Side-chain replacements in a minibinder against YbeY

The target was the endoribonuclease YbeY from Bordetella parapertussis. Its site comprised a stretch of strand bearing aromatic and charged side chains, together with nearby helix and loop residues, including several histidines.

Target sequence: MATELSLSVQYGVADARLPRWRLRRWVQYALAGAAGDGHAGLAGAELGLRLVGLAEGRRLNREFRGRDYATNVLTFEYGTGPDGVARGDIVVCVPVLAREAREQRKTLLDHAAHLTVHGTLHALGYDHIKAGEARRMEALETVVLARMGIADPYLAA

Starting 65-residue minibinder: MNFSKIVKSPSLEEFKELFLKAYEEVKKRVESDDEFLKVEFVELKKDENGTEYYEARLVKARIWV

Here is the predicted structure of the unmutated complex.
């Protein structure tokens, strides 16, 4: 069953490679994967996705995590309300994403898809701190990406 | 599960009292550096009969990378 999605995309920086329809597709694939993994029963998801540059990315990471550098993705999980709707915000730093894609020899789109799926799963409450939970989350990310024809991001070269 | 409180009242004075109580209850549940209290909304709404009431949702939010 498809989870109802309300996605607000905010462009703190513009990038023609990352139009709203593409970002929405990646989020929808992540929601479908989560539903099949045991998040069945969500009535919906209300998510914000903001694309930022280095300055805003650094500022947000400093403010919320005490780390004075821009990170690739920053996710705020607000939980699932009594209406059955999960809520969260995902912040993707485009310059960091682009640099990492080059360093890892991935296309920008493949790496952006991974970070978007990763952030979406966190917004739904997936945890990657304990090893068992991390394996479950990474396995789901891999399955979701494979459905889009994207290689397993966790395999070493 | 996440922790949240919803408060509702047609009375502003009662709403303020309920809001402060809910705020303290959520604040007590913020236990680590990756959590924070978020007031998701504070709104004046109408029920199906047109009666106005105040509603707020307060949550313990969590941060991920």
């Amino acid at each position: 069953m498809a989870t109802e999605l309300s996605l607000s995309v905010q462009y703190g920086v513009a990038d023609a490679r990352l139009p709203r329809w593409r970002l929405r597709r990646w989020v929808q694939y992540a929601l479908a994967g989560a539903a099949g993994d045991g998040h069945a029963g969500l009535a919906g998801a209300e998510l914000g996705l903001r694309l930022v540059g280095l300055a805003e990315g650094r500022r947000l990471n400093r403010e919320f995590r005490g780390r004075d550098y821009a990170t690739n993705v920053l996710t705020f999980e607000y939980g699932t309300g009594p209406d059955g709707v999960a809520r969260g915000d995902i912040v993707v730093c485009v310059p960091v994403l682009a640099r990492e894609a080059r360093e890892q020899r991935k296309t920008l789109l493949d790496h952006a898809a991974h970070l978007t799926v990763h952030g979406t799963l966190h917004a739904l409450g997936y945890d990657h701190i304990k090893a068992g939970e991390a394996r479950r989350m990474e396995a789901l990310e891999t399955v979701v990406l494979a459905r889009m024809g994207i290689a397993d991001p966790y395999l070493a070269a | 599960m996440n922790f949240s409180k919803i408060v509702k009242s047609p009375s502003l004075e009662e709403f303020k009292e309920l809001f402060l109580k809910a705020y303290e209850e959520v604040k007590k549940r913020v236990e680590s550096d990756d959590e924070f209290l978020k007031v998701e909304f504070v709104e004046l709404k109408k029920d199906e009969n047109g009666t106005e009431y105040y509603e707020a949702r307060l949550v313990k939010a969590r941060i991920w990378v």

Nothing was measured in the laboratory; all structures and effects on binding were computed. Each trial modified the best design so far, called the reference, and was compared with it. Replacements were always in the binder.

Trial 1 changed glutamate 40 to aspartate, alanine 61 to glycine and isoleucine 63 to glutamine, and was predicted to weaken binding. Binder Ile63 had rested against target Phe64, Arg65 and Phe76, and Ala61 against target Tyr78, while Glu40 grazed the site. The variant could not be placed reliably, possibly because it offered these aromatic rings less nonpolar surface.

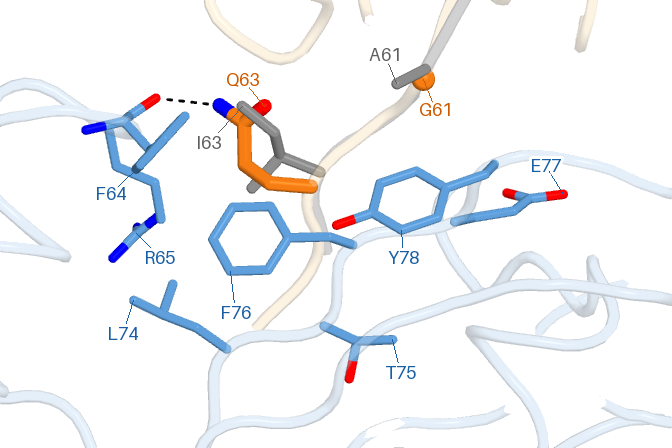
Isoleucine 63 to glutamine and alanine 61 to glycine, with old side chains gray, new ones orange, and target residues including Phe64, Phe76 and Tyr78 blue. Throughout, dashed lines are the polar contacts of just the one model drawn; the text counts only contacts that most of the models share.

In trial 2, asparagine 2 to leucine with glutamate 43 to arginine left predicted binding essentially unchanged. Leucine extended the loop's contact from target Gly79 to Glu77 and Tyr78 as well, while position 43 made no lasting contact in either form. The broader contact brought no net gain, and neither replacement was kept.

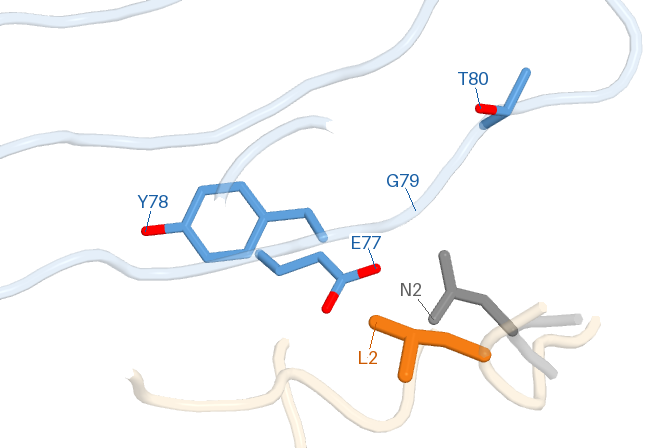
Asparagine 2 to leucine, beside target Glu77, Tyr78 and Gly79.

Trial 3 converted tryptophan 64 to isoleucine, and the modelled interface deteriorated. From the binder's third strand, tryptophan had paired its backbone with target Thr75, hydrogen-bonded to Glu77 and lain against His122, Asp127, His128 and Ile129. The variant had no dependable binding geometry. Isoleucine is hydrophobic but probably too small to span that surface, and its side chain cannot donate a hydrogen bond.

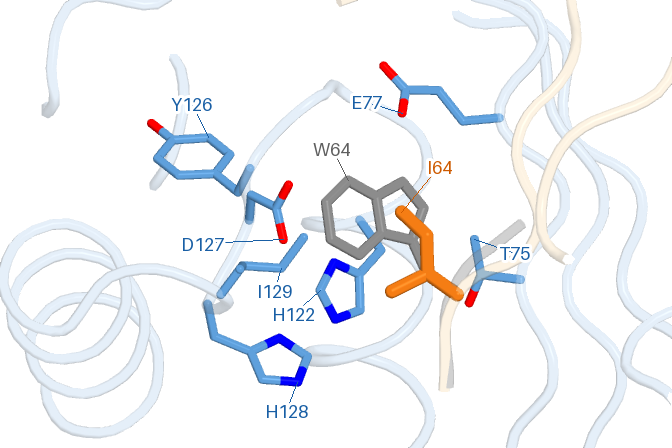
Tryptophan 64 to isoleucine, near target Glu77, His122 and Ile129.

Alanine 61 to methionine, in trial 4, was predicted to weaken binding. The alanine methyl on the third strand had sat against target Tyr78, and the binder's placement became uncertain with methionine, suggesting little room for a long side chain.

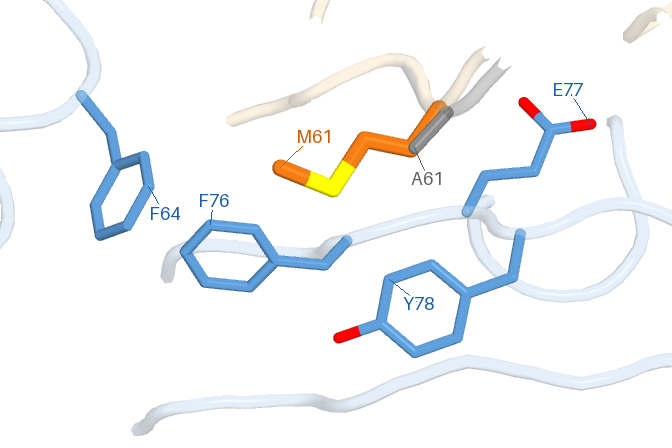
Alanine 61 to methionine, near target Phe76 and Tyr78.

Trial 5 combined phenylalanine 36 to glutamate, valine 59 to threonine and isoleucine 63 to valine; the modelled interface deteriorated. Binder Phe36, on the second strand, had joined Ile63 in covering target Phe64 and Phe76, while Val59 brushed target Tyr78. A charge beside those rings was a plausible cause, but no reliable complex emerged and the replacements were not separated.

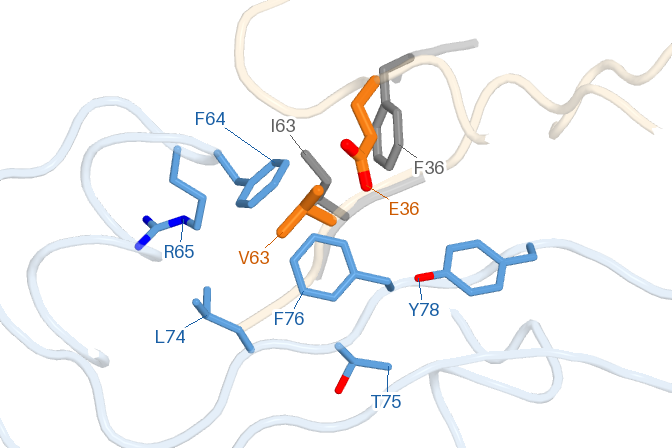
Isoleucine 63 to valine and phenylalanine 36 to glutamate, near target Phe64, Arg65 and Phe76.

Trial 6 changed aspartate 33 to alanine, phenylalanine 36 to leucine and valine 59 to asparagine, which together were predicted to weaken binding. Binder Asp33 had only skimmed target Phe64. Losing the ring at 36 or adding a polar amide near target Tyr78 may have mattered more, although the new contacts could not be established.

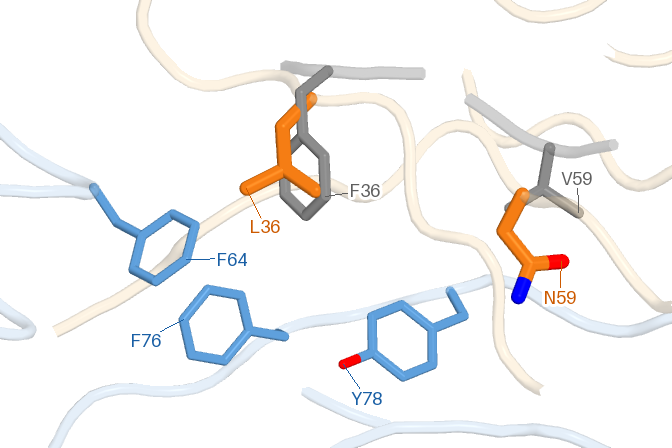
Phenylalanine 36 to leucine and valine 59 to asparagine, near target Phe64, Phe76 and Tyr78.

With arginine 57 to phenylalanine in trial 7, the modelled interface neither improved nor deteriorated appreciably. The replacement removed a third-strand positive charge close to target Arg87 and laid a ring against target Gly81 and Pro82. These apparently favorable contacts did not explain the neutral result, and the starting design remained the reference.

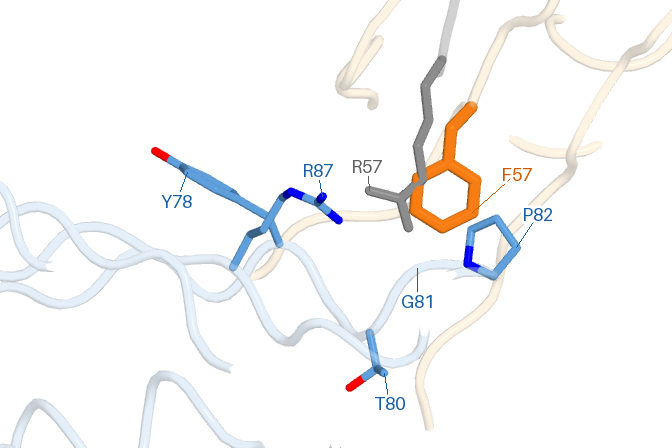
Arginine 57 to phenylalanine, near target Gly81, Pro82 and Arg87.

Trial 8, tryptophan 64 to asparagine, was predicted to weaken binding, and left the binder without a well-defined position. Asparagine can form hydrogen bonds, but presumably could not replace the broad indole ring against target His122 and the loop from Asp127 to Ile129.

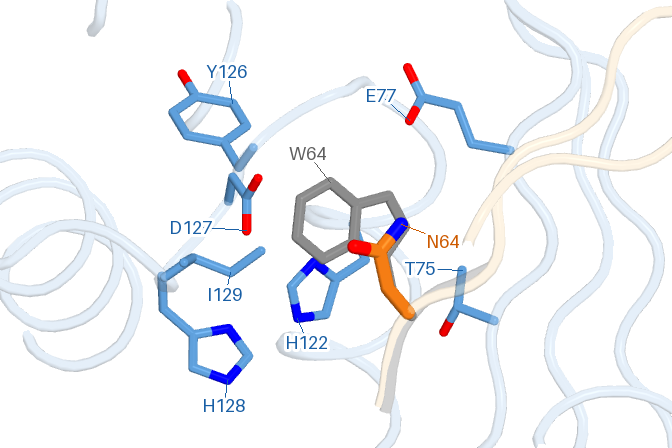
Tryptophan 64 to asparagine, near target Glu77, His122 and His128.

Trial 9 changed methionine 1 to glutamine, phenylalanine 41 to tyrosine and arginine 57 to phenylalanine, and the modelled interface improved. Binder Phe57 covered target Thr80, Gly81 and Pro82, Tyr41 gained a glancing contact with that proline, and position 1 stayed free. Elsewhere, binder Asn2 settled against target Glu77, and binder Glu40 against target Tyr78. Because Phe57 alone had been neutral, the gain apparently required at least one accompanying replacement. All three entered the reference.

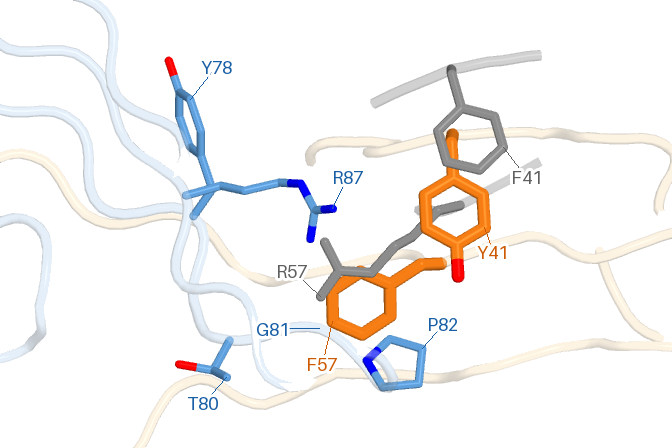
Arginine 57 to phenylalanine and phenylalanine 41 to tyrosine, near target Thr80, Gly81 and Pro82.

Glutamine 1 to arginine, in trial 10, made little difference to predicted binding and was not retained. Neither terminal residue engaged the target steadily. Neighboring binder Asn2 lost its packing against target Glu77 and Gly79, without evident cost.

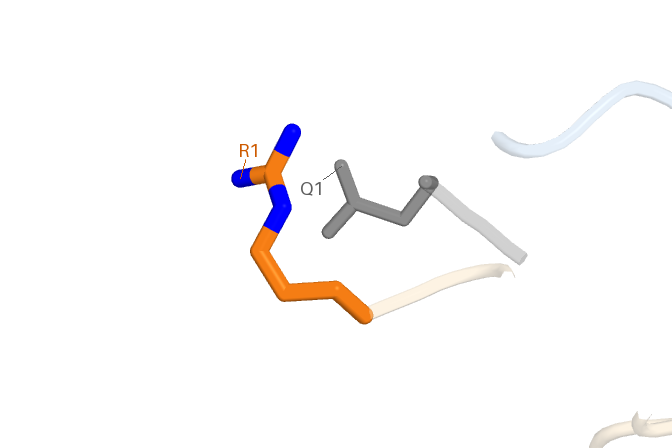
Glutamine 1 to arginine, with the old binder superimposed on the new pose and no target residue close enough to draw.

Trial 11 changed asparagine 2 to leucine alone and was predicted to strengthen binding. Leucine gave up a hydrogen bond to the backbone of target Glu77, but still touched Glu77 and Gly79 and added Tyr78. That nonpolar contact may have outweighed both the lost bond and a lost contact between binder Trp64 and target His128. The contrast with trial 2 could reflect the changed background or the absence of binder Arg43. Leu2 was carried forward.

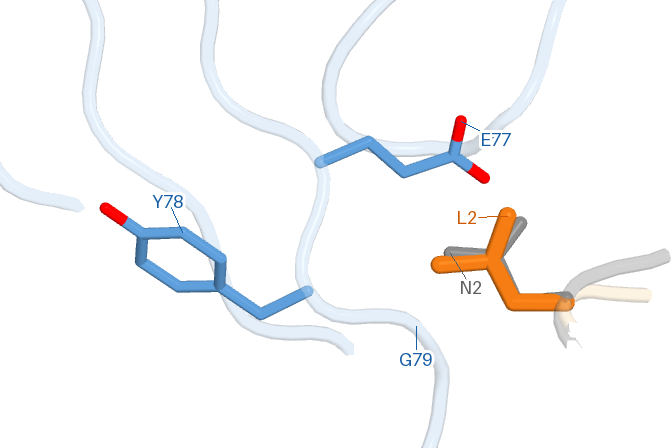
Asparagine 2 to leucine, alongside target Glu77, Tyr78 and Gly79.

After tyrosine 41 to asparagine and phenylalanine 57 to glutamine in trial 12, the modelled interface deteriorated sharply. Both rings had bordered target Pro82, and the variant could not be positioned with confidence. Aromatic faces stack well on proline, an interaction the two amides probably could not reproduce.

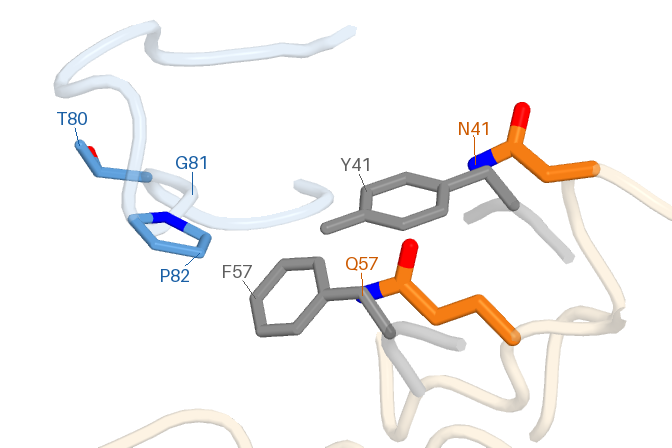
Phenylalanine 57 to glutamine and tyrosine 41 to asparagine, near target Thr80, Gly81 and Pro82.

Trial 13 paired tyrosine 41 to phenylalanine with arginine 62 to histidine and was predicted to weaken binding. Position 41 lost its light contact with target Pro82. Binder His62 preserved the backbone pairing with target Glu77, and binder Val65 gained a backbone hydrogen bond to target His128. The contacts gave no clear explanation; either the tyrosine hydroxyl or the arginine side chain may have been useful.

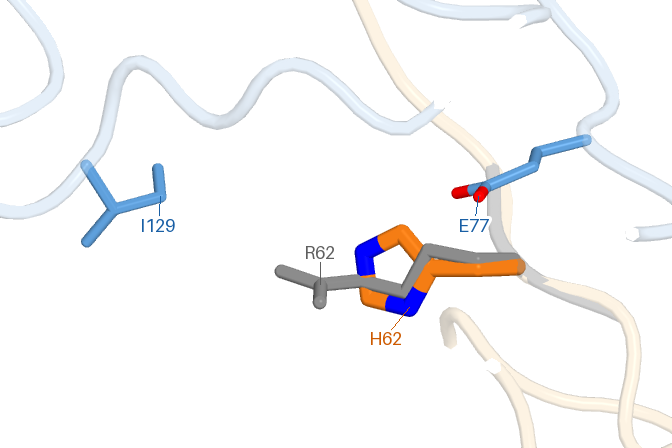
Arginine 62 to histidine, near target Glu77 and Ile129.

In trial 14, phenylalanine 36 to glutamate and tryptophan 64 to tyrosine were predicted to weaken binding greatly. No trustworthy arrangement was found. A carboxylate replaced the ring that had met target Phe76, and a smaller aromatic replaced the indole beside target His122, Asp127 and Ile129, so both could have contributed.

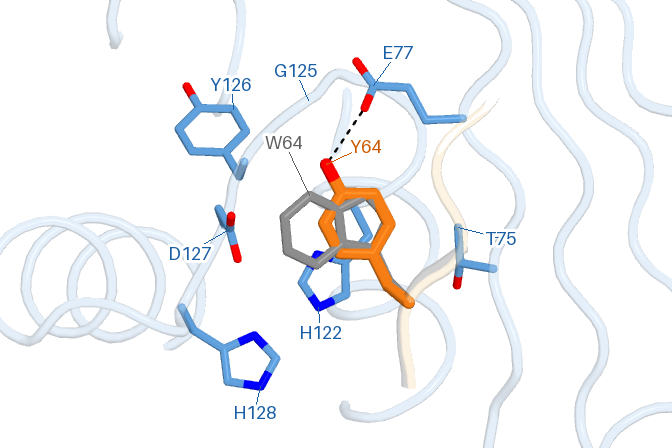
Tryptophan 64 to tyrosine, near target Glu77, His122 and Asp127.

Trial 15 changed leucine 2 to lysine, lysine 38 to tyrosine and isoleucine 63 to valine, and the modelled interface deteriorated. Binder Lys2 exchanged leucine's packing for a salt bridge with target Glu77, Tyr38 remained against target Tyr78, and Val63 no longer reached target Leu74. Gains elsewhere, including a salt bridge from binder Glu40 to target Arg87, did not compensate. Exposed ion pairs often contribute little, so losing leucine may have cost more than they returned.

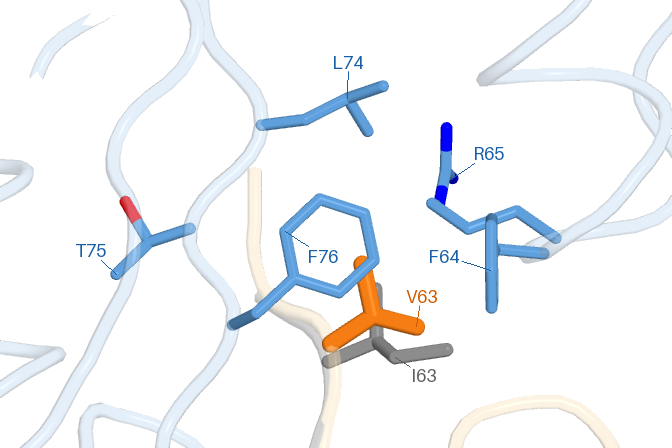
Isoleucine 63 to valine, near target Phe64, Leu74 and Phe76.

Valine 59 to serine, the sole replacement in trial 16, was predicted to weaken binding substantially. This third-strand valine had leaned on target Tyr78. Serine instead hydrogen-bonded to that residue's backbone, and binder Leu2 lost contact with target Gly79. Nonpolar cover for the tyrosine appeared to be worth much more than the new bond.

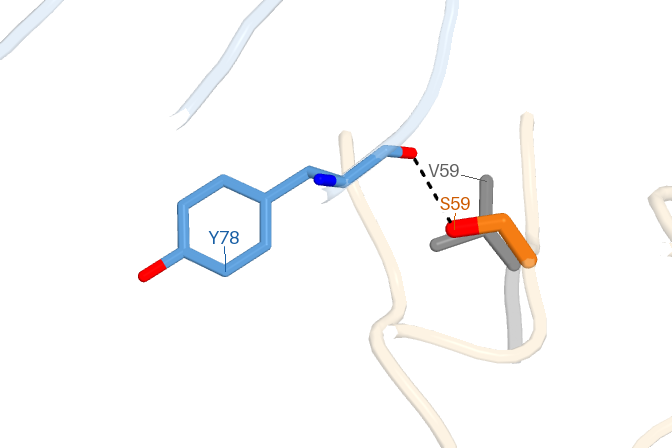
Valine 59 to serine, beside target Tyr78.

Trial 17 introduced valine 59 to tryptophan, alanine 61 to tyrosine and arginine 62 to tryptophan; the modelled interface deteriorated severely. Binder Val59 and Ala61 had both adjoined target Tyr78, while Arg62 paired its backbone with target Glu77. Bulky rings probably crowded this close approach of strands, though the resulting structure was too uncertain to confirm it.

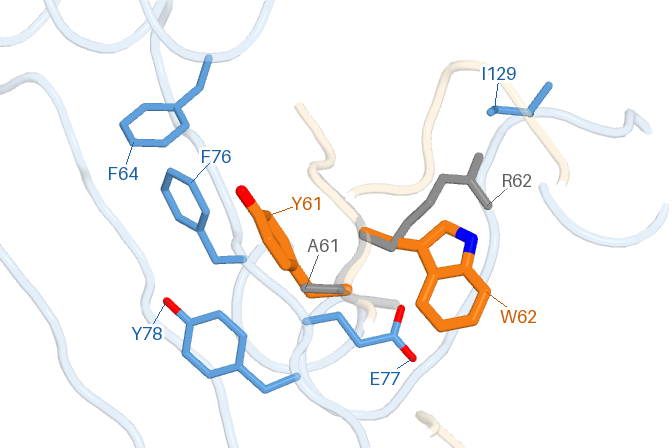
Arginine 62 to tryptophan and alanine 61 to tyrosine, near target Phe76, Glu77 and Tyr78.

Trial 18 changed glutamate 40 to valine and isoleucine 63 to valine, and was predicted to strengthen binding greatly. Binder Glu40 had only grazed target Tyr78 and Arg87, whereas Val40 lay against that arginine, as binder Tyr41 now did. Val63 released target Leu74 but retained Phe64, Arg65 and Phe76. Binder Phe36 regained target Phe64, and binder Trp64 regained target His128. Valine suits strands and can pack along arginine's aliphatic portion. Since Val63 had also appeared in two unfavorable combinations, Val40 was a plausible contributor, but neither was tested alone. Both were kept.

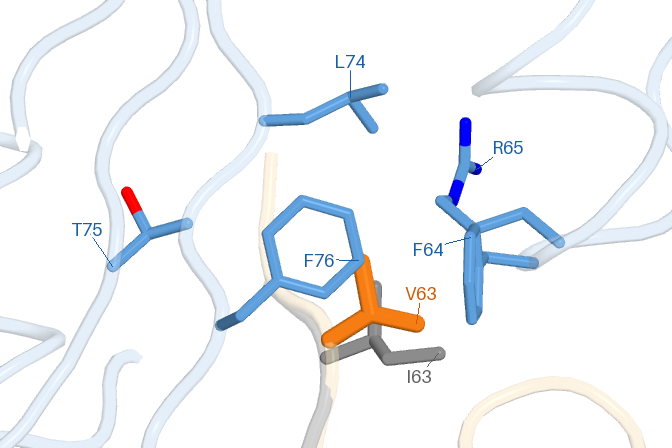
Isoleucine 63 to valine, beside target Phe64, Arg65, Leu74 and Phe76.

This last reference was the best design overall, with a confidently modelled interface and much stronger predicted binding than the start. It carried Gln1, Leu2, Val40, Tyr41, Phe57 and Val63.

Final sequence: QLFSKIVKSPSLEEFKELFLKAYEEVKKRVESDDEFLKVVYVELKKDENGTEYYEAFLVKARVWV

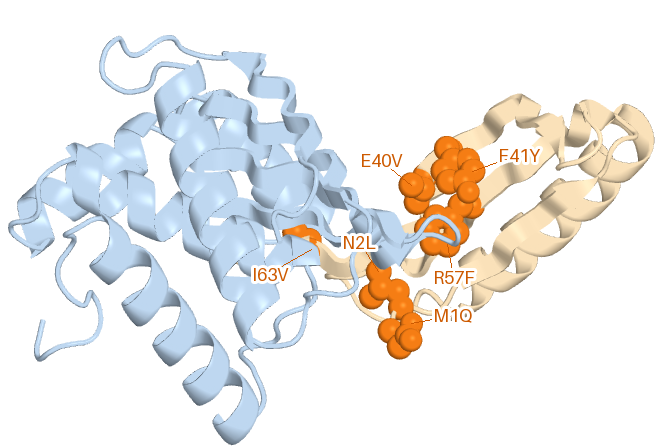
The final complex, with the target pale blue, the binder pale orange and side chains that differ from the start as orange spheres.

The predictions favored a binder strand paired through positions 62 and 64 with the backbone of target Glu77 and Thr75, with tryptophan at 64 reaching target His122 and the nearby loop. Target Phe64 and Phe76 were best served by phenylalanine at binder position 36 and a branched aliphatic residue at 63. Around target Tyr78, the preferred binder residues were leucine at 2, valine at 59 and a small alanine at 61. Aromatic residues at 41 and 57, with valine at 40, suited the surface around target Pro82 and Arg87, although their benefit appeared only in combinations.

The predictions disfavored smaller residues at binder position 64, serine at 59 and bulk at 61, as well as combinations that put a charge at 36 or amides at 41 and 57. New hydrogen bonds or salt bridges did not rescue predicted binding in variants that gave up nonpolar contact with target Tyr78.